# Mutating a nanobody against anthranilate synthase

The target is a bacterial anthranilate synthase sequence, possibly a single domain: MRKSMTTLYLLDNIDSFTYNLVDEFAQLGYALKLYRNTVPADYIYQKMQQETGPVLLVLSPGPGAPANAGSMPELLRLAAGHYPVLGICLGHQAITEHYGGSVGRAGETVHGKTANITLQKHSVFAGLPNPFPVARYHSLMATELPNALTCIAADRHIPMAIIHEQQRMLGFQFHPESILTTLGKPLLEQSIRYLLRSDA

The starting binder is a 115-residue nanobody (VHH): QVQLQESGGGLVQAGGSLRLSCAASGSLRGINSMTWYRQAPGKQREWVATMINDGETYYASSVEGRFTLSRDNAKNTVYLQMNSLKPEDTAVYYCNLRGIVRLYWGQGTQVTVSS

Computed backbone of the complex, before any changes:
């Protein structure tokens, strides 16, 4: 019986590192359905509705601004409040804009540099070092966070992790799937467990 | 907790109609969609139709145009109106309620369509 099996739906925003995410999720034992952001949002959303077990939507990194990332903004609009969502880099930015925040230039383009980010107390980060080393590959960042989102990690003034507790939204500006984010696998595992936790 | 009770199944001749009901009891806070699935003997459970909480509906291609979802919010009940029934529609029909992560299942109601 497959009704209890969790399926991750990964929306690929035409990202060079998508297979790193695929590999990480497979190693964690999750079923995975992969769609490029050129597939209509309604089609993907209907496939998610057909699952008999829990579903998590994952929004990949990708080029450009989140508003121009194919079907991602519409899929996020459909899924928000109905499915938990994990957003990485571009996906984090899409979550920021979805709740009324602003995304703009980070000042400098970051080309695979490591950074030490400051973690707030949260179960997603349980047992992880603080500061936490991450890989950054972005030219855009959240410049204004809306009241609906809580920042749970930062690099000085730059939001690096955001959360919406009630709607089960989690975003990372950095790349937990990168080899330069050496503790990214435990972070991804804890993030998925958090997003899929049963209500109490 | 949420409890579901399906009803309205039975025996009907091909071309006939049935209306299935899914009555929910308990708190519906956090429930985002209602879905009907069906399972014929020896087959996998298959998706039939979904209504999301804003009222939008989605149907499997095998039933589109013949089956219609509706709801009565006063009774916390979702209906599946099944018209132009075919022997291939014979199955146990299950009601499912989905929150963001939690799923609630009913016990099922048998629909049998004779030729």
């Amino acid at each position: 019986m497959r009704k209890s099996m969790t399926t991750l739906y990964l929306l690929d925003n035409i990202d060079s590192f998508t297979y790193n995410l695929v590999d990480e999720f497979a190693q964690l034992g999750y079923a995975l359905k992969l769609y490029r952001n050129t597939v209509p949002a309604d089609y993907i959303y209907q496939k998610m509705q057909q699952e008999t077990g829990p579903v998590l939507l994952v929004l990949s990194p990708g080029p450009g601004a989140p508003a121009n990332a194919g079907s991602m903004p519409e899929l996020l609009r459909l899924a928000a409040g109905h499915y938990p969502v994990l957003g990485i880099c571009l996906g984090h930015q899409a979550i920021t804009e979805h709740y009324g925040g602003s995304v703009g230039r980070a000042g400098e383009t970051v080309h695979g540099k490591t950074a030490n980010i400051t973690l707030q107390k949260h179960s997603v980060f349980a047992g992880l070092p603080n500061p936490f080393p991450v890989a950054r590959y972005h030219s855009l960042m959240a410049t204004e966070l809306p009241n609906a989102l809580t920042c749970i990690a930062a690099d000085r003034h730059i939001p690096m992790a955001i959360i919406h507790e009630q709607q089960r939204m989690l975003g990372f500006q950095f790349h937990p799937e990168s080899i330069l984010t050496t503790l990214g696998k435990p972070l991804l595992e804890q993030s998925i467990r958090y997003l899929l936790r049963s209500d109490a | 907790q949420v409890q579901l009770q399906e009803s309205g199944g039975g025996l009907v001749q091909a071309g006939g109609s049935l209306r299935l009901s899914c009555a929910a009891s308990g708190s519906l806070r956090g429930i985002n969609s209602m879905t009907w699935y069906r399972q014929a003997p020896g087959k996998q459970r298959e998706w039939v139709a979904t209504m999301i909480n804003d009222g939008e509906t989605y149907y499997a291609s095998s039933v589109e145009g013949r089956f219609t979802l509706s709801r009565d919010n006063a009774k916390n009940t979702v209906y599946l109106q099944m018209n132009s029934l075919k022997p291939e529609d014979t199955a146990v029909y299950y009601c499912n309620l989905r929150g963001i992560v939690r799923l609630y299942w009913g016990q099922g109601t048998q629909v049998t369509v004779s030729s």

None of these binders has been made or tested, and all structures and binding effects are predictions. Residues are numbered sequentially along each chain, not by an antibody scheme.

The site includes a target helix carrying Tyr45, Gln46, Gln49 and Gln50, the loops Glu51–Pro54 and Gly81–Pro84, the pair Gln167 and Arg168, and the C-terminal stretch around Leu196 and Asp199. The binder's CDR3 lies across the loops and reaches the C-terminus, while Asn32 in CDR1 meets the Gly81 loop. Binder Tyr58 in CDR2 and framework Trp47 rest on the helix, and framework Tyr37 and Trp105 lie against target Thr52.

Each mutant is compared with the reference, meaning the best design so far, which is initially the starting nanobody.

## Asn32Ser

Here Asn32Ser is examined, and predicted binding is greatly diminished. In CDR1, Asn32 hydrogen-bonds to the backbone of target Gly81 and lies against His82. The serine mutant cannot be placed reliably on the target. Serine is also polar but shorter, so it may fail to reach that backbone.

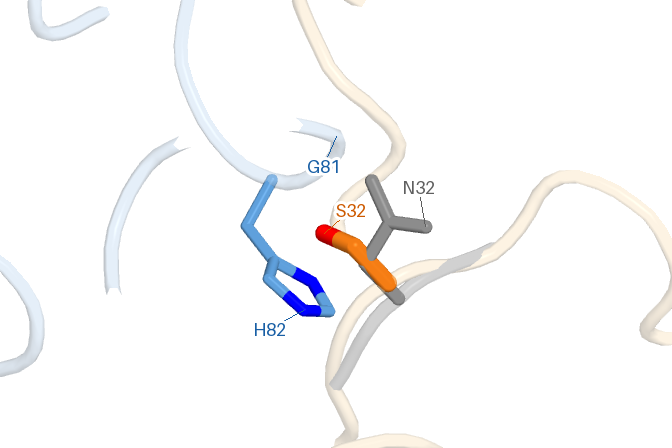
Asn32Ser beside target Gly81 and His82, with the old side chain in gray, the new one in orange and target residues in blue. Only one of the repeated predictions is pictured each time, with dashes for its possible hydrogen bonds; the text goes by what most predictions agree on, which may be fewer bonds.

## Gly99Arg

Gly99Arg is predicted to be affinity-lowering. Gly99, in CDR3, only grazes target His82, and arginine puts a long, charged side chain where there was none. The modelled complex is too uncertain for contacts to explain the loss.

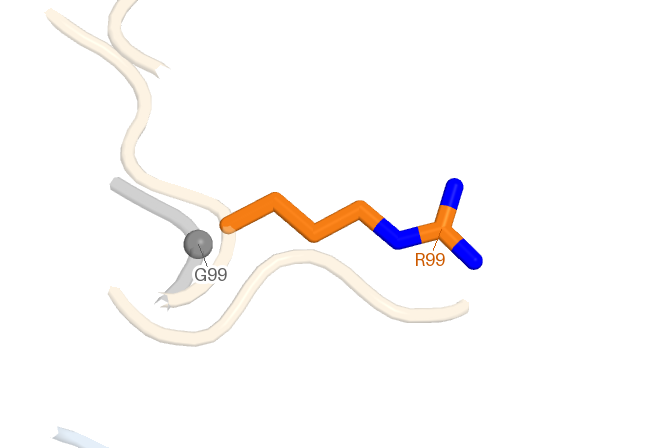
Gly99Arg, with no target residue near enough to be drawn.

## Leu103Phe

Versus the reference, Leu103Phe is expected to be the weaker binder. Leu103, late in CDR3, rests on target Gly53 and Pro54. Phenylalanine gives no trustworthy binding arrangement, perhaps because its larger, rigid ring fits poorly so close to the target's backbone.

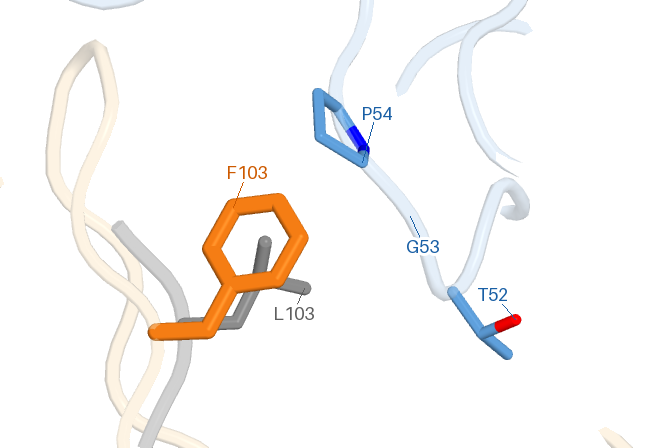
Leu103Phe next to target Thr52, Gly53 and Pro54.

## Val101Ile

Val101Ile is expected to lower affinity for the target. Val101, in CDR3, makes hydrophobic contact with target Pro84 and Leu196. The mutant docks differently, and Ile101 has no lasting contact with the target. Isoleucine is just one carbon larger, which suggests a snug space.

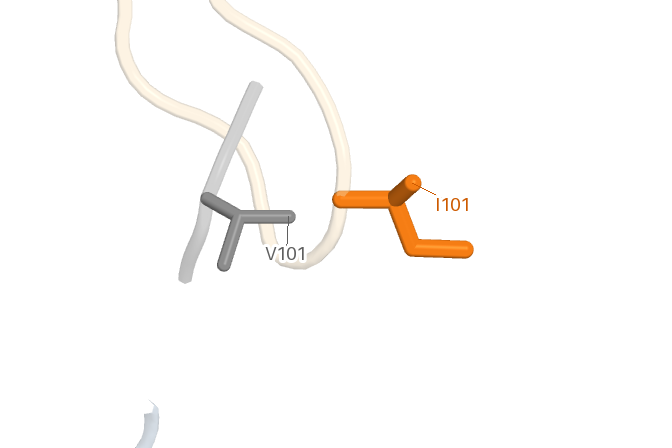
Val101Ile, with the old binder laid onto the new pose and no target residue within drawing range.

## Glu56Lys

With Glu56Lys, predicted binding is enhanced. Neither glutamate nor lysine at this CDR2 position touches the target consistently, so contacts do not explain the gain. The charge reversal might act at a distance or influence the loop's shape. This mutant becomes the reference.

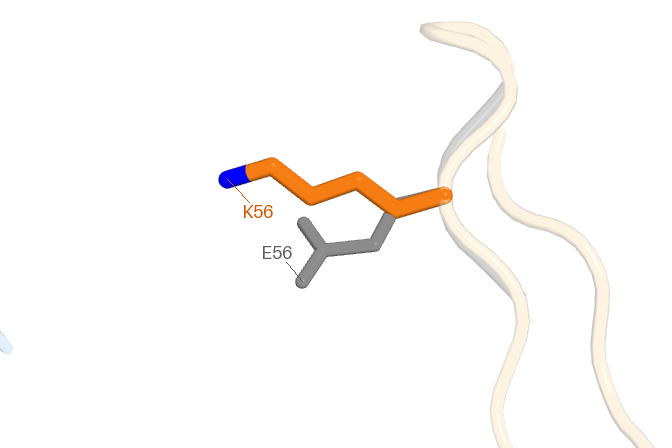
Glu56Lys, with no target residue close enough to show.

## Ile52Arg

Ile52Arg is computed to be affinity-enhancing. In CDR2, Ile52 only brushes target Tyr45, Gln49 and His82. Arg52 hydrogen-bonds to Tyr45, His82 and the backbone of Leu78, and also lies against His82. Elsewhere, binder Tyr58 loses its contact with target Gln46.

Isoleucine has nothing to offer these polar groups, whereas arginine carries hydrogen-bond donors on a long arm. It probably helps by tying the target's helix and the His82 region to the same binder residue. Arg52 joins Lys56 in the reference.

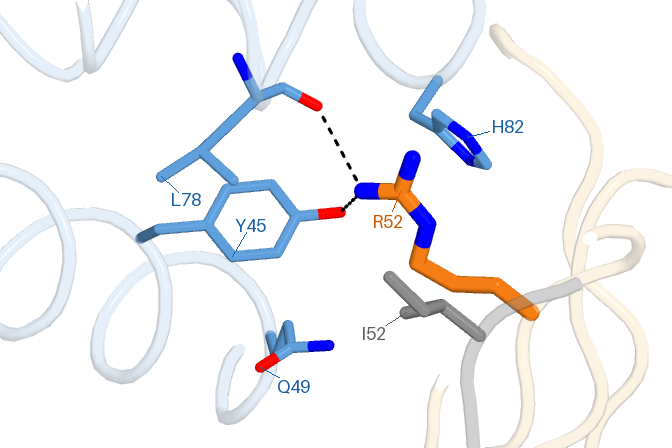
Ile52Arg among target Tyr45, Gln49, Leu78 and His82.

## Ile100Pro

Against the reference, Ile100Pro is the weaker binder in the prediction. Ile100, in the middle of CDR3, nestles among target Gly81, His82, Tyr83, Pro84, Gln167 and Arg168. Proline keeps only the contact with Arg168. Its ring folds back onto its own backbone, so it probably cannot fill the hollow as isoleucine does.

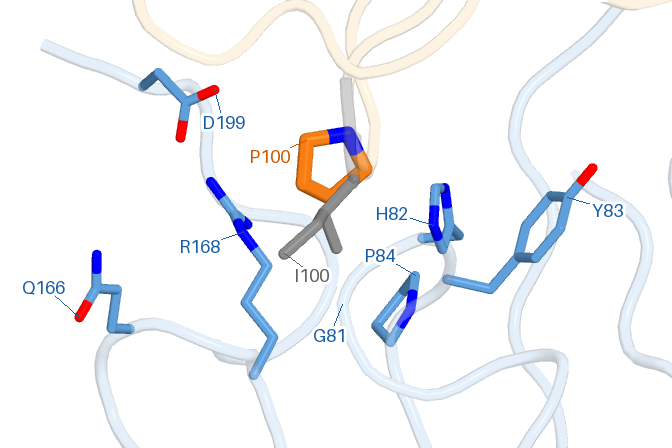
Ile100Pro with target Gly81–Pro84, Gln166, Arg168 and Asp199.

## Arg98Tyr

Arg98Tyr is expected to lower affinity sharply. From the start of CDR3, Arg98 hydrogen-bonds to the backbone of target Glu51 and Gly53 and leans on Tyr83. The tyrosine mutant has no dependable position on the target. Arginine's flexible, positive side chain suits backbone carbonyls, and a stiff ring with a lone hydroxyl is unlikely to reproduce that grip.

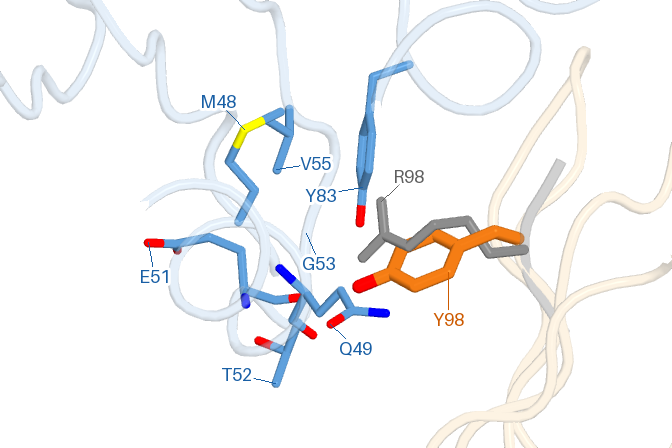
Arg98Tyr laid onto the earlier design's pose, near target Gln49, Glu51, Thr52, Gly53 and Tyr83.

## Gly99Arg with Arg52 and Lys56

Here Gly99Arg is examined on the current reference, and predicted binding is enhanced. Where glycine merely skims target His82, Arg99 hydrogen-bonds to the backbone of Asp199 and lies along Asp199 and Ala200. The binder's Ile100 and Val101 also gain hydrogen bonds from their own backbones to Asp199, and Val101 now touches target Pro54. CDR3 thus appears to fasten onto the target's tail.

The same mutation lowered predicted affinity in the starting nanobody. Lys56 and Arg52 may steady the complex enough for Arg99 to be useful, though their shares cannot be separated. A mutation's effect can depend on its background. Arg99 is carried forward.

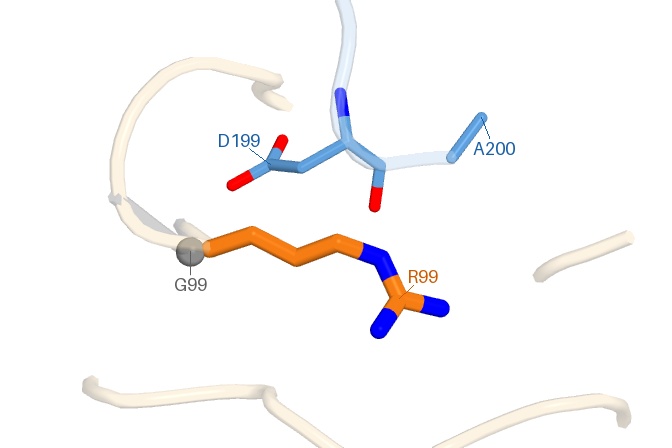
Gly99Arg beside target Asp199 and Ala200.

## Val101Pro

Val101Pro is predicted to be strongly affinity-lowering. Val101 now touches target Pro54, Pro84 and Leu196, and its backbone hydrogen-bonds to Asp199. Pro101 keeps Leu196 but otherwise shifts to Arg197 and Ser198. Binder Arg99 no longer rests on Asp199, and Ile100 loses Gly81 and Gln167. Proline lacks a backbone NH and restricts the chain, which could explain both the missing bond and the disturbed neighbours.

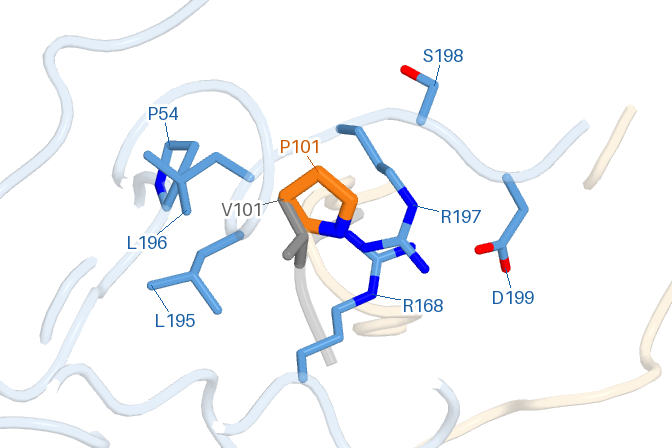
Val101Pro with target Pro54, Arg168 and Leu195–Asp199.

## Arg52His

Versus the reference, Arg52His is expected to bind more weakly. Like arginine, histidine hydrogen-bonds to target Tyr45 and His82 and sits against both. It adds a bond to Gln49 but loses the one to the Leu78 backbone. The trade suggests that arginine's reach, and possibly its charge, matters beyond simply being polar.

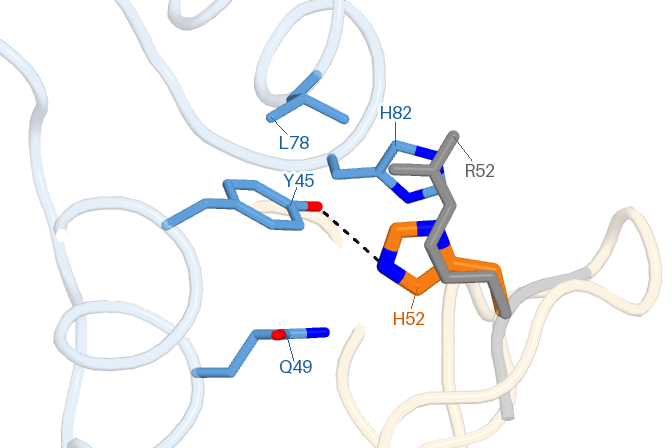
Arg52His among target Tyr45, Gln49, Leu78 and His82.

## Arg99Tyr

Arg99Tyr is expected to cut affinity substantially. Arg99 holds target Asp199 and Ala200, whereas Tyr99 makes no persistent contact. The gains that came with Arg99 go too: the backbone bonds from binder Ile100 and Val101 to Asp199, and Val101's contact with Pro54. Binder Arg102 picks up target Ser198, evidently without compensating. Bulk alone seems insufficient, and a flexible, positive side chain probably suits the acidic tail better.

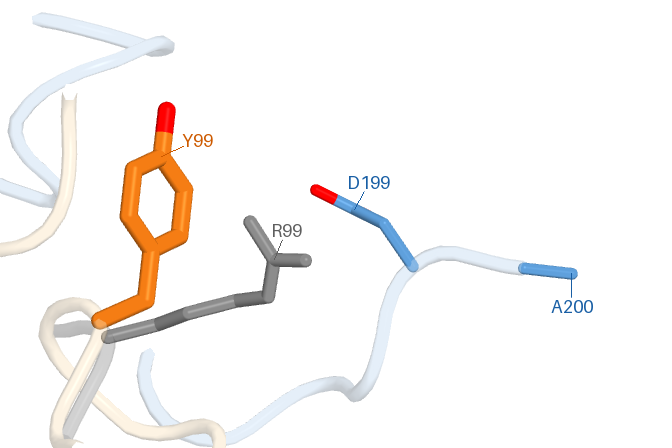
Arg99Tyr near target Asp199 and Ala200.

## Leu103Ser

With Leu103Ser, predicted binding is essentially unaffected. Serine gives up leucine's contacts with target Gly53 and Pro54. Binder Val101 also loses Pro54, and Arg98 releases the Glu51 and Gly53 backbone. However, Arg98 now hydrogen-bonds to the backbone of target His82, and binder Asn32 gains a bond to that histidine, which may offset the losses. Position 103 seems to tolerate shrinking better than enlargement, although phenylalanine was tried in a different background. The reference keeps leucine.

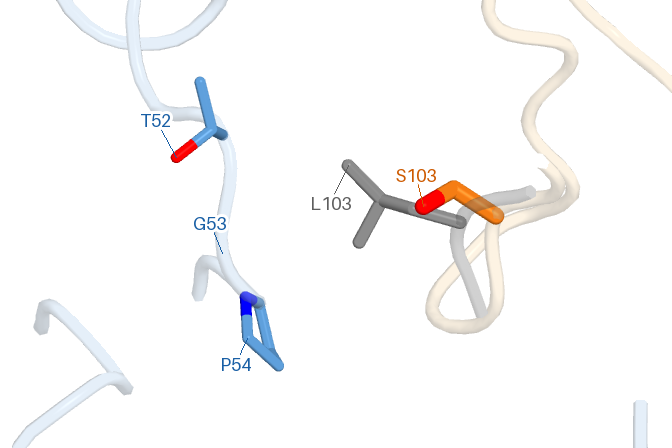
Leu103Ser next to target Thr52, Gly53 and Pro54.

## Val101Phe

Val101Phe is computed to be strongly affinity-lowering. The ring abandons valine's partners, target Pro54, Pro84 and Leu196, for Arg168, Arg197 and Ser198, and the backbone bond to Asp199 disappears. Binder Arg98 loses its bond to Gly53, Arg99 its packing on Asp199, and Ile100 its backbone bond to Asp199. Taken with isoleucine and proline, this suggests that the position needs both valine's compact shape and an ordinary backbone.

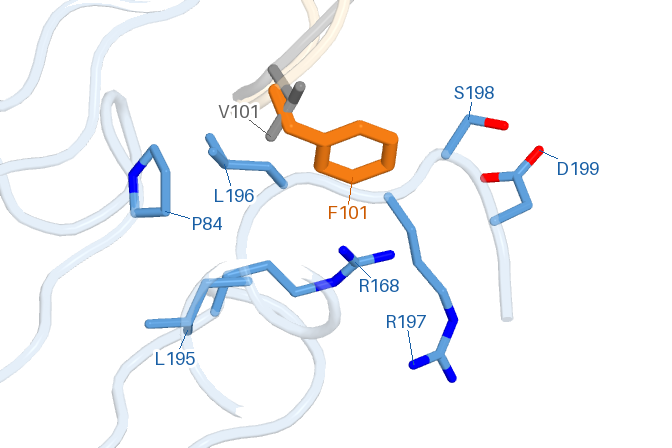
Val101Phe with target Pro84, Arg168 and Leu195–Asp199.

## Arg102Glu

Versus the reference, Arg102Glu is predicted to be about an equally good binder. In CDR3, Arg102 hydrogen-bonds through its backbone to target Asp199 and touches Ala200. Glu102 instead rests on Ser198 and hydrogen-bonds to it and to the backbone of Asp199 and Ala200. Meanwhile, binder Arg99 stops packing on Asp199, and Ile100 and Val101 lose their backbone bonds to it. Gains and losses appear to cancel, and the reference keeps arginine.

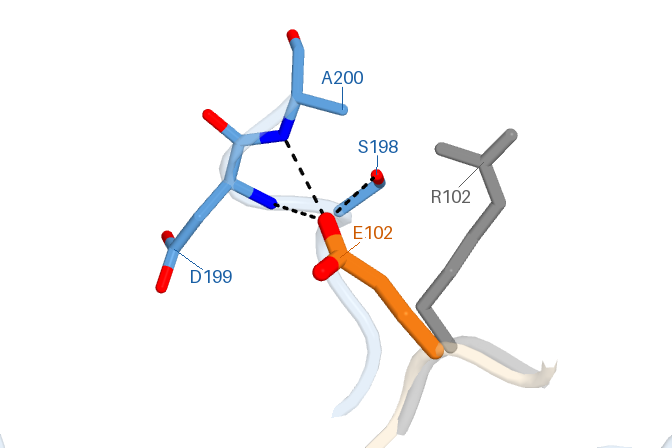
Arg102Glu beside target Ser198, Asp199 and Ala200.

## The final design

The best design combines Ile52Arg, Glu56Lys and Gly99Arg. It is predicted to bind far better than the starting nanobody, and its interface is modelled with confidence.

Final sequence: QVQLQESGGGLVQAGGSLRLSCAASGSLRGINSMTWYRQAPGKQREWVATMRNDGKTYYASSVEGRFTLSRDNAKNTVYLQMNSLKPEDTAVYYCNLRRIVRLYWGQGTQVTVSS

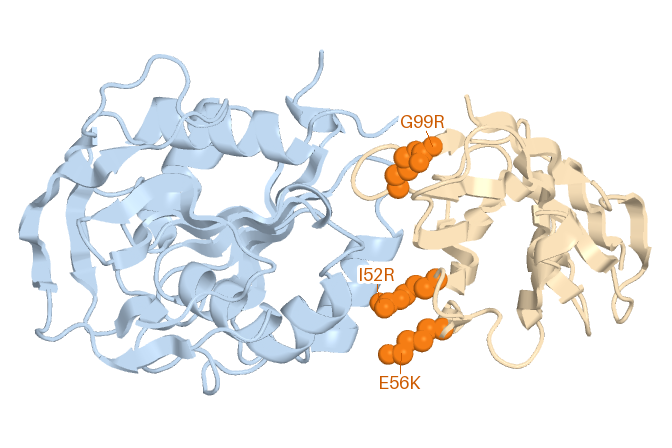
The whole final complex, with the target in pale blue, the binder in pale orange and the side chains that differ from the start as orange spheres.

## What this target wants from a binder

The predictions favor long hydrogen-bond donors that can reach exposed target backbone. Binder Arg52 reaches Leu78 while engaging Tyr45 and His82, and Arg98 holds the Glu51–Gly53 loop. Arg99 secures Asp199 and Ala200, though it helps only in the design already carrying Arg52 and Lys56. Asn32 supplies a shorter link to Gly81, and lysine is preferred to glutamate at 56 despite making no steady contact.

They also favor a closely fitted hydrophobic center, with Ile100 against target Gly81–Pro84 and Val101 among Pro54, Pro84 and Leu196, both bonding to Asp199 through their backbones. The binder's aromatic Tyr37, Trp47, Tyr58 and Trp105 flank this center, but were never varied. Positions 102 and 103 are more forgiving, accepting glutamate and serine respectively without predicted gain.

The models argue against serine at 32, histidine in place of Arg52, proline at 100 or 101, anything larger than valine at 101, and the aromatic rings tried at 98, 99 and 103.